# Nanobody recognition of a Bacillaceae transposase family protein

The target is a transposase family protein from Bacillaceae: MRETLKQLDSRLNVVYIIHHSQLLELVVFLESKSSKCPECNDYTSKRHSAYMRKIFDLPFQNKAVILHVKSYKWFCENDTCKRKIFTERLPWIDCHRRTKRLEEALRTIVFSTSAVQAEHVCRSLKMPVSHDTLLRLVYRTSLLRRESPFHRYR

The starting nanobody, numbered sequentially rather than by an antibody scheme, is: QVQLVESGGGSVQAGGSLRLSCAASGSVSRLVKFGWFRQAPGKEREGVAALYRIIGDTYYANSVKGRFTVSLDNAKNTVYLQMNSLKPEDTALYYCAASPYLITESFSPGDYDYWGQGTQVTVSA

The predicted pose of the binder on its target:
Amino acid sequence: MRETLKQLDSRLNVVYIIHHSQLLELVVFLESKSSKCPECNDYTSKRHSAYMRKIFDLPFQNKAVILHVKSYKWFCENDTCKRKIFTERLPWIDCHRRTKRLEEALRTIVFSTSAVQAEHVCRSLKMPVSHDTLLRLVYRTSLLRRESPFHRYR
Amino acid sequence: QVQLVESGGGSVQAGGSLRLSCAASGSVSRLVKFGWFRQAPGKEREGVAALYRIIGDTYYANSVKGRFTVSLDNAKNTVYLQMNSLKPEDTALYYCAASPYLITESFSPGDYDYWGQGTQVTVSA
């Protein structure tokens, strides 16, 4: 499990694993002493606060996987920058709710079969997504060619 | 099987303090989230405070933030709610709740698996 998380980001450290019959909940910290502002690209070491977000990832050993990622908000210390407080943008997260690797797998399934069959496949593979989520993936794929907004689920 | 038993309720004048306790017994090792809820007559049950057992993170409803503090004594499997600067609007039946799941919403009563019977808090003007 730790190796598959290191593939996402080498700074991820597993703090705790909550085992369920069909689900793994991992509490992970994103260790960092500094962060880069997404607006001005300046680094800062001045933390604003800590927060936790829920990110669905690919299933592991026949269980769905949820990452509870604890990380920091940061102050941008560049006086000329419009951004005052930011979270680090993580390239392995697609929306605030799924890893990019999970999103890619879901898109492949959705475009390979009907929505009803896609839901059955996802359920069997322990990718716990709703029918509505799968339909939105089809719609968002068309919009992503035009810069679509972020989505939230749960 | 988990049992939750609240205690520490009572009557107090506005501005006063009370400490509620919630003793958990049974199969408590799996519990990872605790919540305090309250229900005034004729109103829906609402979340007050929540605590994540492993990481110690706490969450508060805006109406009680800065006045209430949730804490956990792991040795006694007891969750506390320290209520300071009490107002008449805090009058309600207070419930303790627990879940083995971290993903559930902290202030959604339908997402908690175990409930206590409640303890009454009355704040007079």
């Amino acid at each position: 499990m730790r190796e598959t998380l290191k593939q996402l980001d080498s700074r991820l450290n597993v703090v705790y694993i909550i085992h369920h019959s069909q689900l793994l909940e991992l509490v992970v910290f994103l260790e960092s002493k500094s962060s880069k502002c997404p607006e001005c690209n300046d680094y800062t070491s001045k933390r604003h606060s800590a927060y936790m977000r829920k990110i669905f990832d690919l299933p592991f050993q026949n269980k769905a996987v949820i990452l509870h990622v604890k990380s920091y908000k940061w102050f941008c210390e560049n006086d000329t920058c419009k951004r005052k407080i930011f979270t680090e943008r993580l390239p392995w997260i697609d929306c605030h709710r799924r890893t990019k690797r999970l999103e890619e797998a879901l898109r492949t399934i959705v475009f390979s079969t009907s929505a009803v069959q896609a839901e059955h496949v996802c359920r069997s593979l322990k990718m716990p997504v709703s029918h509505d989520t799968l339909l939105r993936l089809v719609y968002r794929t068309s919009l992503l060619r035009r810069e679509s907004p972020f989505h939230r689920y749960r | 099987q988990v049992q939750l038993v609240e205690s520490g309720g009572g009557s107090v004048q506005a501005g006063g303090s009370l400490r509620l306790s919630c003793a958990a017994s049974g199969s408590v090792s799996r519990l990872v989230k605790f919540g305090w809820f309250r229900q005034a007559p004729g109103k829906e049950r609402e979340g007050v405070a929540a605590l994540y057992r492993i990481i110690g993170d706490t969450y508060y409803a805006n109406s009680v933030k800065g006045r209430f503090t949730v804490s956990l004594d792991n040795a006694k499997n007891t969750v506390y709610l320290q209520m300071n600067s009490l107002k008449p609007e805090d009058t309600a039946l207070y419930y303790c709740a627990a879940s083995p799941y971290l993903i559930t919403e902290s202030f959604s009563p339908g997402d908690y698996d175990y409930w206590g019977q409640g303890t009454q808090v009355t704040v007079s003007a």

All structures and effects on binding described here are computed predictions, not laboratory measurements.

## CDR2 and the flank of CDR3

The first mutant, Asp57→Arg in the binder's CDR2, ranks far lower than the starting design. Asp57 forms a salt bridge with Lys70 on a target strand, whereas the mutant cannot be placed reliably. Arginine probably turns an attraction into a repulsion between like charges.

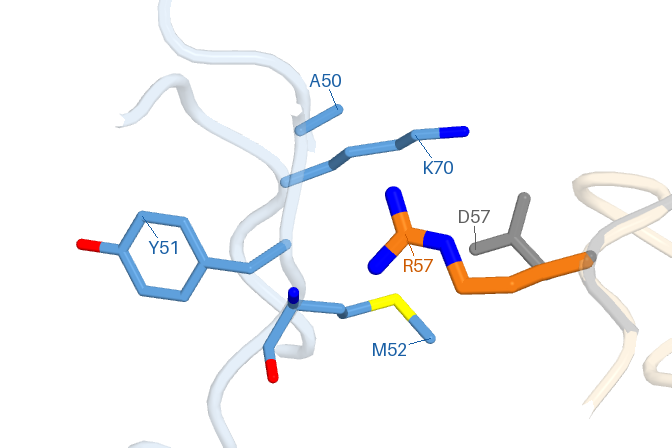
Asp57→Arg overlaid on the earlier pose, with the old side chain gray, the new one orange, and target residues including Met52 and Lys70 blue. The close-ups each come from a single predicted structure, whose polar contacts are dashed; some don't hold up in repeat predictions, and the text doesn't count them.

Ser106→Tyr, in CDR3, is predicted to be harmless but no help. Neither side chain keeps a contact with the target, and the starting design remains the incumbent.

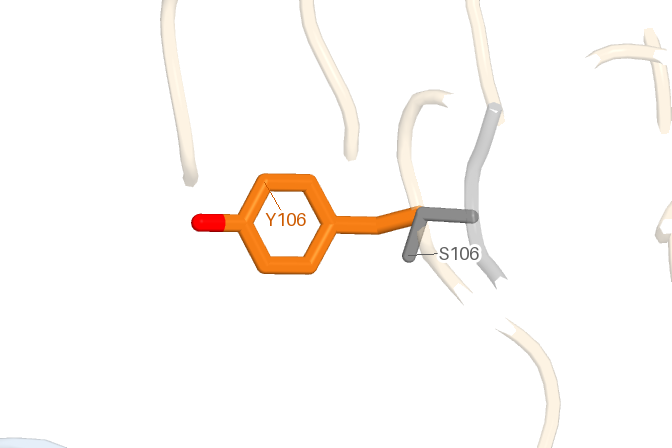
Ser106→Tyr, with no target residue near enough to draw.

With Tyr52→Phe in CDR2, the modelled interface improves. Tyrosine rests against target Met52, while phenylalanine reaches both Met52 and Val27. Removing the hydroxyl plausibly suits this nonpolar patch, and the mutant becomes the incumbent.

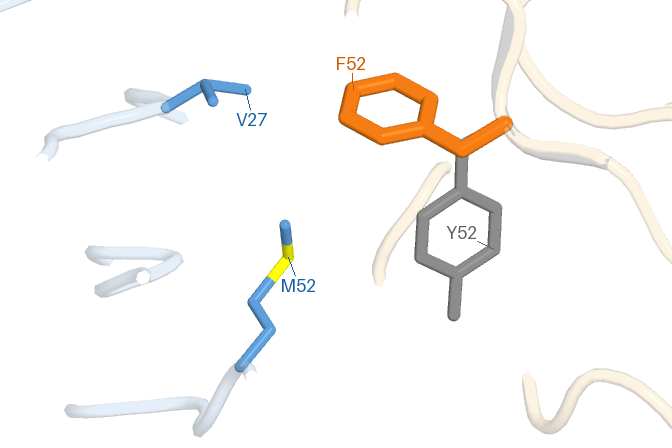
Tyr52→Phe beside target Val27 and Met52, with the old binder overlaid on the new pose.

The CDR3 mutation Tyr112→Asn is predicted to diminish binding sharply. Tyr112 has no lasting target contact, yet the mutant lacks a well-defined binding mode. The contacts do not explain this, though the ring may support the loop's shape.

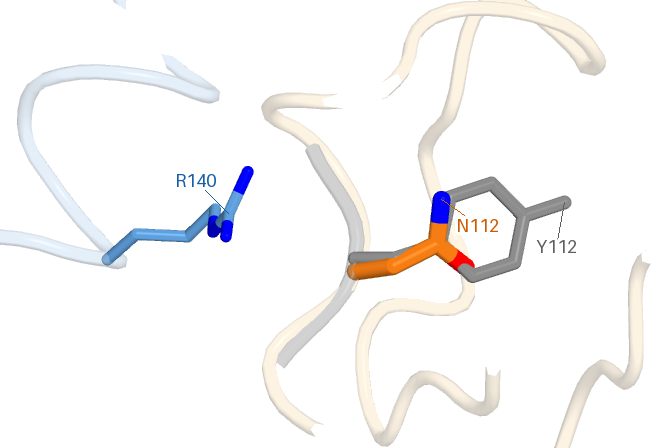
Tyr112→Asn overlaid on the earlier pose, near target Arg140.

Asp57→Thr scores far below the incumbent. Threonine cannot form the salt bridge to target Lys70, and the binder's placement becomes uncertain. Since neutral and positive replacements both fare badly, the negative charge itself appears to matter.

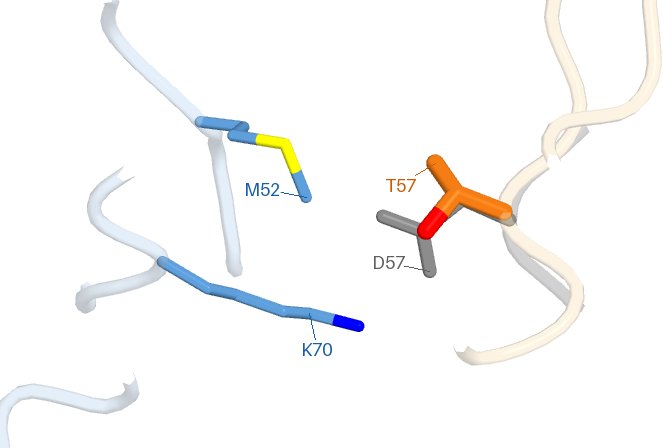
Asp57→Thr overlaid on the earlier pose, near target Met52 and Lys70.

Pairing Ile54→Gln with Asp57→Val is predicted to be very harmful. One mutation puts a polar amide where isoleucine lies against target Tyr16, and the other removes the charge facing Lys70. No convincing complex emerges. Losing Asp57 could be enough, so the effect of glutamine is unknown.

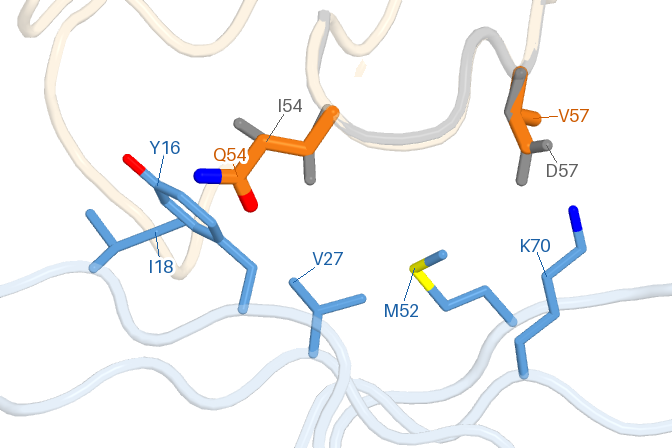
Ile54→Gln and Asp57→Val overlaid on the earlier pose, with target residues including Tyr16, Met52 and Lys70.

## The CDR loops on the target's strands

Ile103→Tyr, in CDR3, ranks higher and is carried forward. Both residues make backbone hydrogen bonds to target Glu25 and Lys54, and both pack against Glu25 and Ile66. Tyrosine trades the packing on Lys54 and Phe56 for a contact with Leu23. Its broad ring may cover this part of the strands better while the backbone stays anchored.

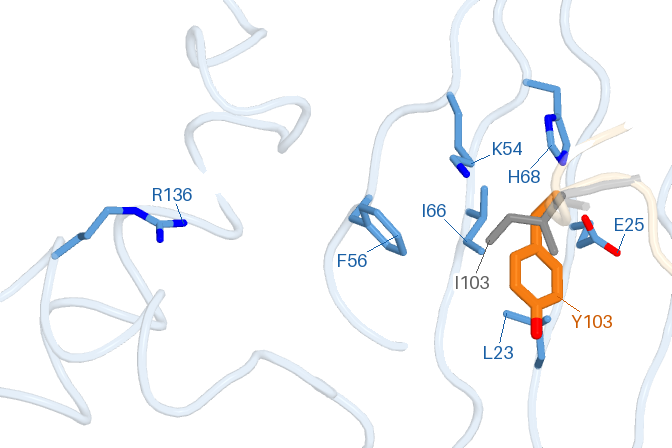
Ile103→Tyr among target residues including Leu23, Glu25, Lys54, Phe56 and Ile66.

The modelled interface deteriorates markedly with Tyr103→Leu. The backbone hydrogen bonds and the packing on target Glu25 survive, but leucine loses Leu23 and Ile66 and touches Arg152 instead. Backbone anchoring alone seems insufficient without a side chain that spans those hydrophobic residues.

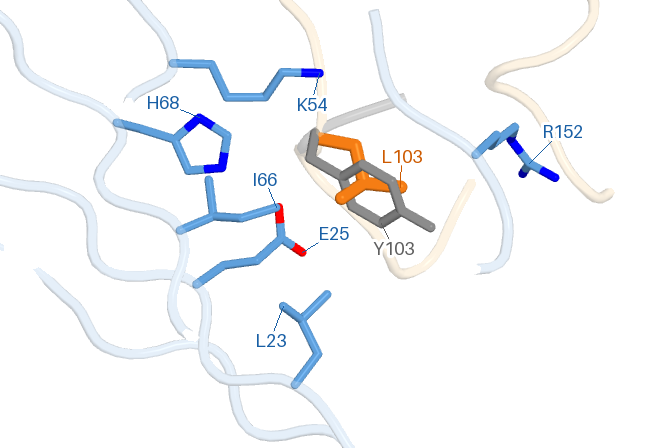
Tyr103→Leu with target residues including Leu23, Glu25, Ile66 and Arg152.

One position earlier, Leu102→Ile scores below the incumbent. Either isomer contacts target Ile18 and His68 and makes a backbone hydrogen bond to Glu25, so the contacts offer no explanation. Isoleucine's branch next to the backbone may fit less comfortably.

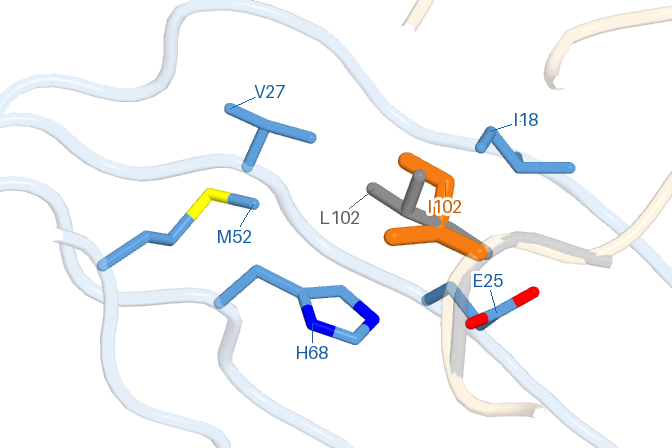
Leu102→Ile with target residues including Ile18, Glu25 and His68.

A mutant combining Ile55→Arg in CDR2 with Tyr103→Phe ranks much lower. In the incumbent, Ile55 leans on target Met52 and Tyr103 spans Leu23, Glu25 and Ile66; the mutant finds no dependable position. Arginine brings charge to a nonpolar contact and phenylalanine drops a hydroxyl, but their effects cannot be separated.

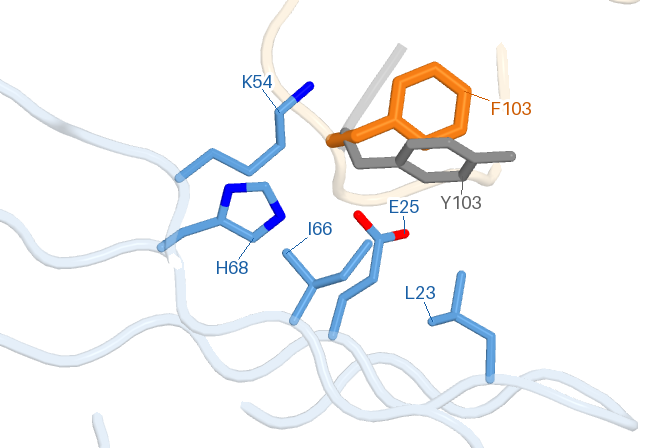
Tyr103→Phe overlaid on the earlier pose, with target residues including Leu23, Glu25 and Ile66.

## CDR3 from the target's His20 loop to the periphery

Together, Tyr101→Phe and Ser106→Tyr are predicted to boost binding, and both enter the incumbent. Position 101 keeps its contact with target His20 and loses Leu23, while position 106 still has no regular partner. Elsewhere, binder Ile55 gains target Phe29 and Lys70, and binder Glu105 recovers the salt bridge to Lys54 seen in the starting design. This suggests a subtle reseating of the binder. The earlier neutrality of Ser106→Tyr points toward Phe101, but that mutation is never tested alone.

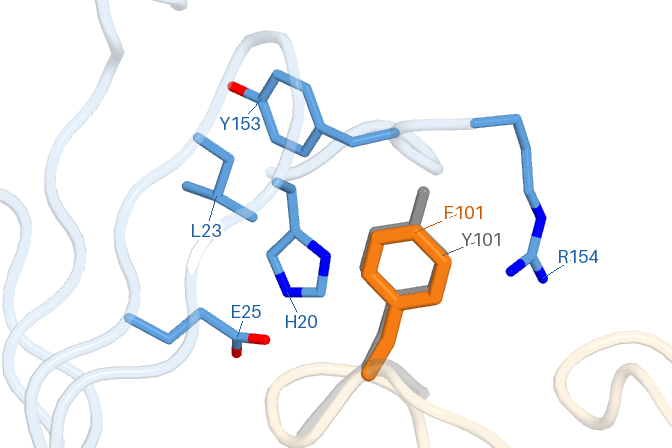
Tyr101→Phe with target residues including His20, Leu23 and Glu25.

Leu102→Ser with Asp113→Glu is predicted to diminish binding greatly. Serine is too small and polar to reproduce leucine's packing on target Ile18 and His68, and the complex becomes ill-defined. Asp113 has no persistent target contact, which makes position 102 the likelier, though unproven, cause.

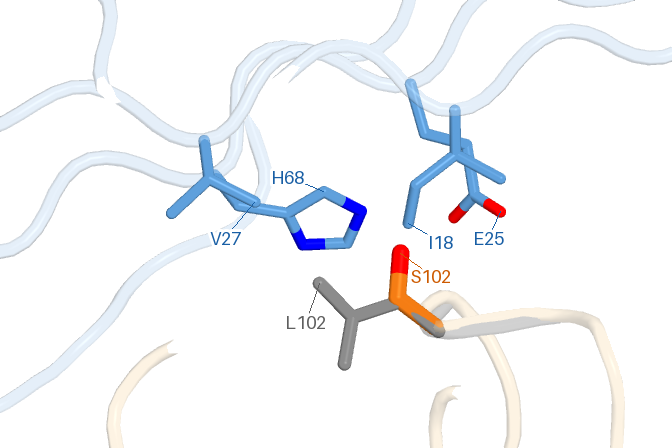
Leu102→Ser overlaid on the earlier pose, near target Ile18, Glu25, Val27 and His68.

When Leu102→Ile is joined by Gly110→Arg, the mutant scores far below the incumbent. Ile102 keeps leucine's contacts and adds packing on target Glu25, while position 110 has no stable contact before or after. Binder Glu105 loses its salt bridge to Lys54. Isoleucine is already unfavorable alone, and arginine may add to the cost, although the background has also changed.

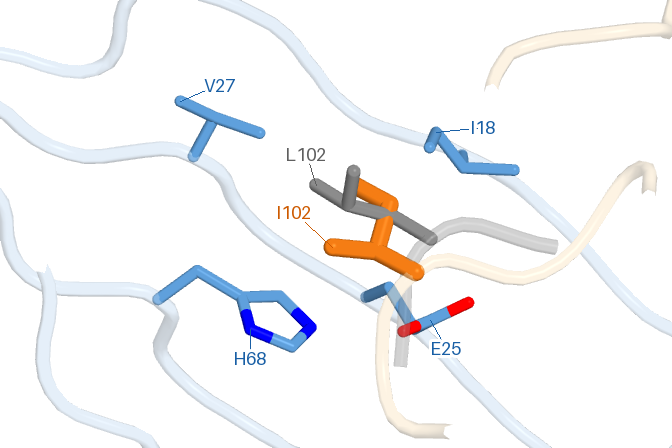
Leu102→Ile in the double mutant, near target Ile18, Glu25, Val27 and His68.

Asp111→Tyr is predicted to be severely harmful. The aspartate holds no target residue consistently, so lost contacts cannot explain why the mutant has no clear docking. Its charge might complement the nearby target Arg152 and Arg154, or help organize CDR3.

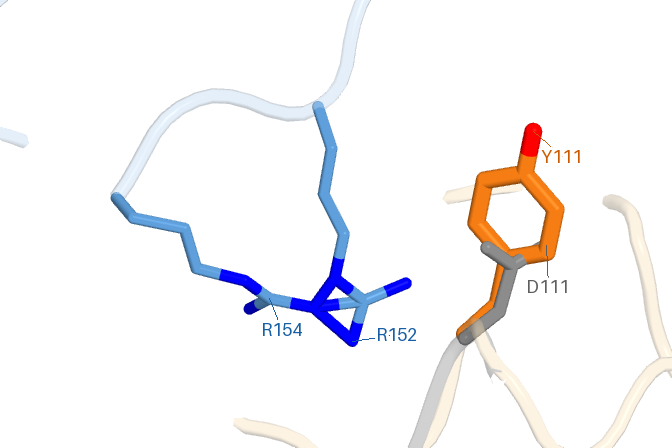
Asp111→Tyr overlaid on the earlier pose, near target Arg152 and Arg154.

With Phe101→Asn, the modelled interface deteriorates badly. The ring that lies against target His20 gives way to a small amide, and the binder's position is no longer resolved. Tyrosine and phenylalanine both make this contact, suggesting a need for a broad aromatic face.

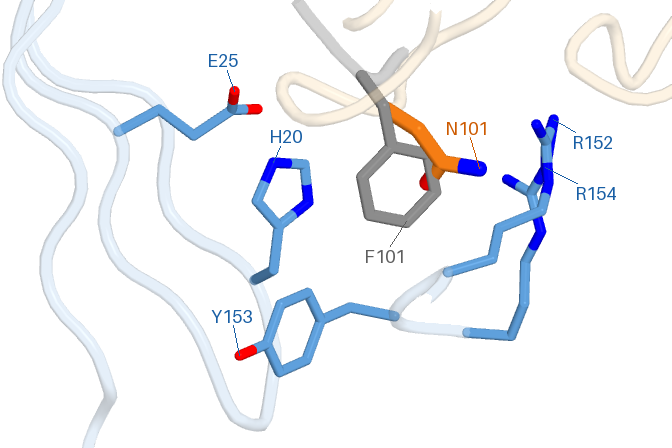
Phe101→Asn overlaid on the earlier pose, with target residues including His20 and Glu25.

The combination of Ser99→Ala and Asp111→His ranks far lower. Neither position engages the target steadily before or after, although the salt bridge from binder Glu105 to target Lys54 disappears. The result fits an indirect role for Asp111, but Ala99 may also contribute.

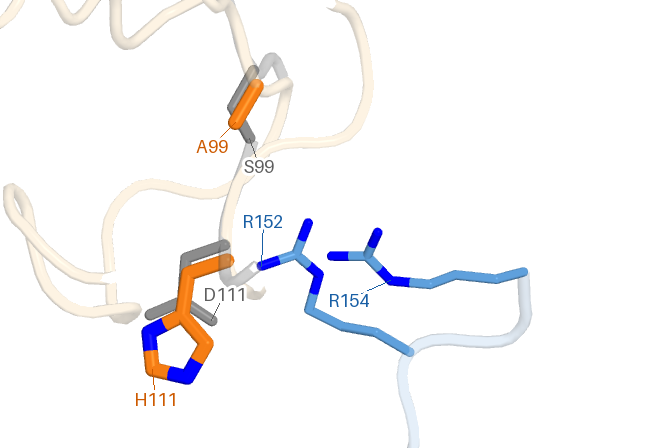
Ser99→Ala and Asp111→His, with target Arg152 and Arg154.

Phe101→Ile together with Tyr103→Ile is predicted to diminish binding steeply. The rings that cover target His20, Leu23 and Ile66 become smaller, branched side chains, and no trustworthy arrangement results. Earlier designs dock with Ile103, so the trouble may lie at position 101 or in losing both rings at once.

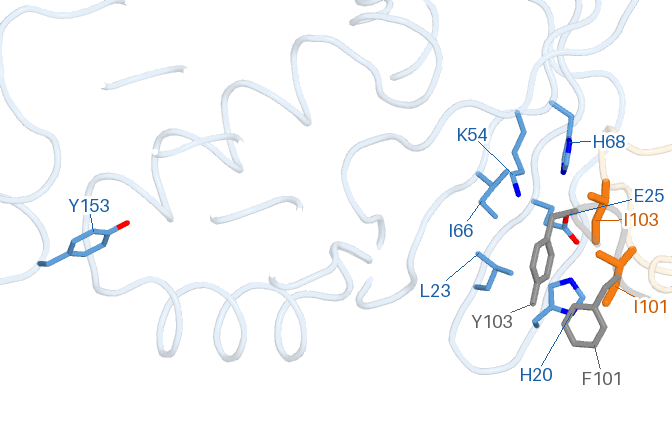
Phe101→Ile and Tyr103→Ile with target residues including His20, Leu23 and Ile66.

Tyr112→His ranks about level with the incumbent, which stays in place. Neither residue maintains a target contact, and histidine may supply a supporting ring that asparagine cannot. Binder Glu105 again loses its salt bridge to target Lys54, here without evident cost, so that loss alone is unlikely to explain the earlier setbacks.

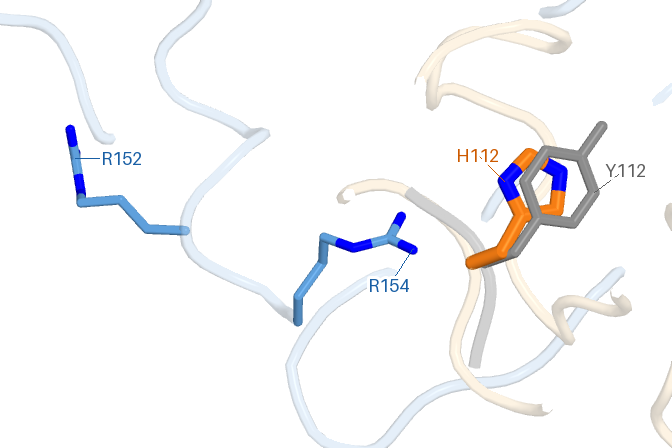
Tyr112→His near target Arg152 and Arg154.

## The interface as a whole

The best design carries Tyr52→Phe, Tyr101→Phe, Ile103→Tyr and Ser106→Tyr. It ranks far higher than the starting nanobody, and its interface is predicted with confidence.

Its sequence is: QVQLVESGGGSVQAGGSLRLSCAASGSVSRLVKFGWFRQAPGKEREGVAALFRIIGDTYYANSVKGRFTVSLDNAKNTVYLQMNSLKPEDTALYYCAASPFLYTEYFSPGDYDYWGQGTQVTVSA

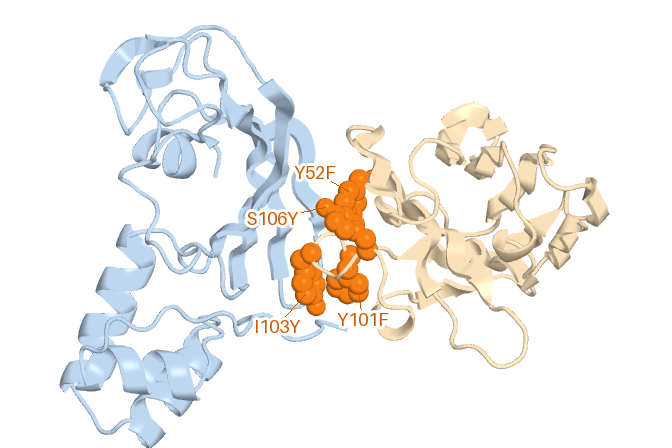
The final complex, with the target pale blue, the binder pale orange and the side chains that differ from the start as orange spheres.

The predictions favor a binder that covers the target's strands with hydrophobic side chains and secures them with a few polar links. In CDR3, this means phenylalanine at 101 against target His20, leucine at 102 against Ile18 and His68, and tyrosine at 103 across Leu23, Glu25 and Ile66. The backbone of this segment hydrogen-bonds to target Glu25 and Lys54, while the salt bridge from binder Glu105 appears dispensable.

In CDR2, the predictions favor aspartate at 57 opposite target Lys70. Binder Ile54 covers target Tyr16, Ile55 meets Phe29, Met52 and Lys70, and Val32 of CDR1 lies on Ile18, although none of these three binder residues is varied alone. Phenylalanine is preferred to tyrosine at 52, even though it keeps no steady contact in the final complex.

The changes to avoid, by these predictions, are removing or reversing the charge at 57, replacing the rings at 101 and 103 with smaller nonaromatic side chains, and exchanging Leu102 even for its isomer. Asp111 and a ring at 112 are also best kept, since a residue without a lasting target contact is not necessarily free to change.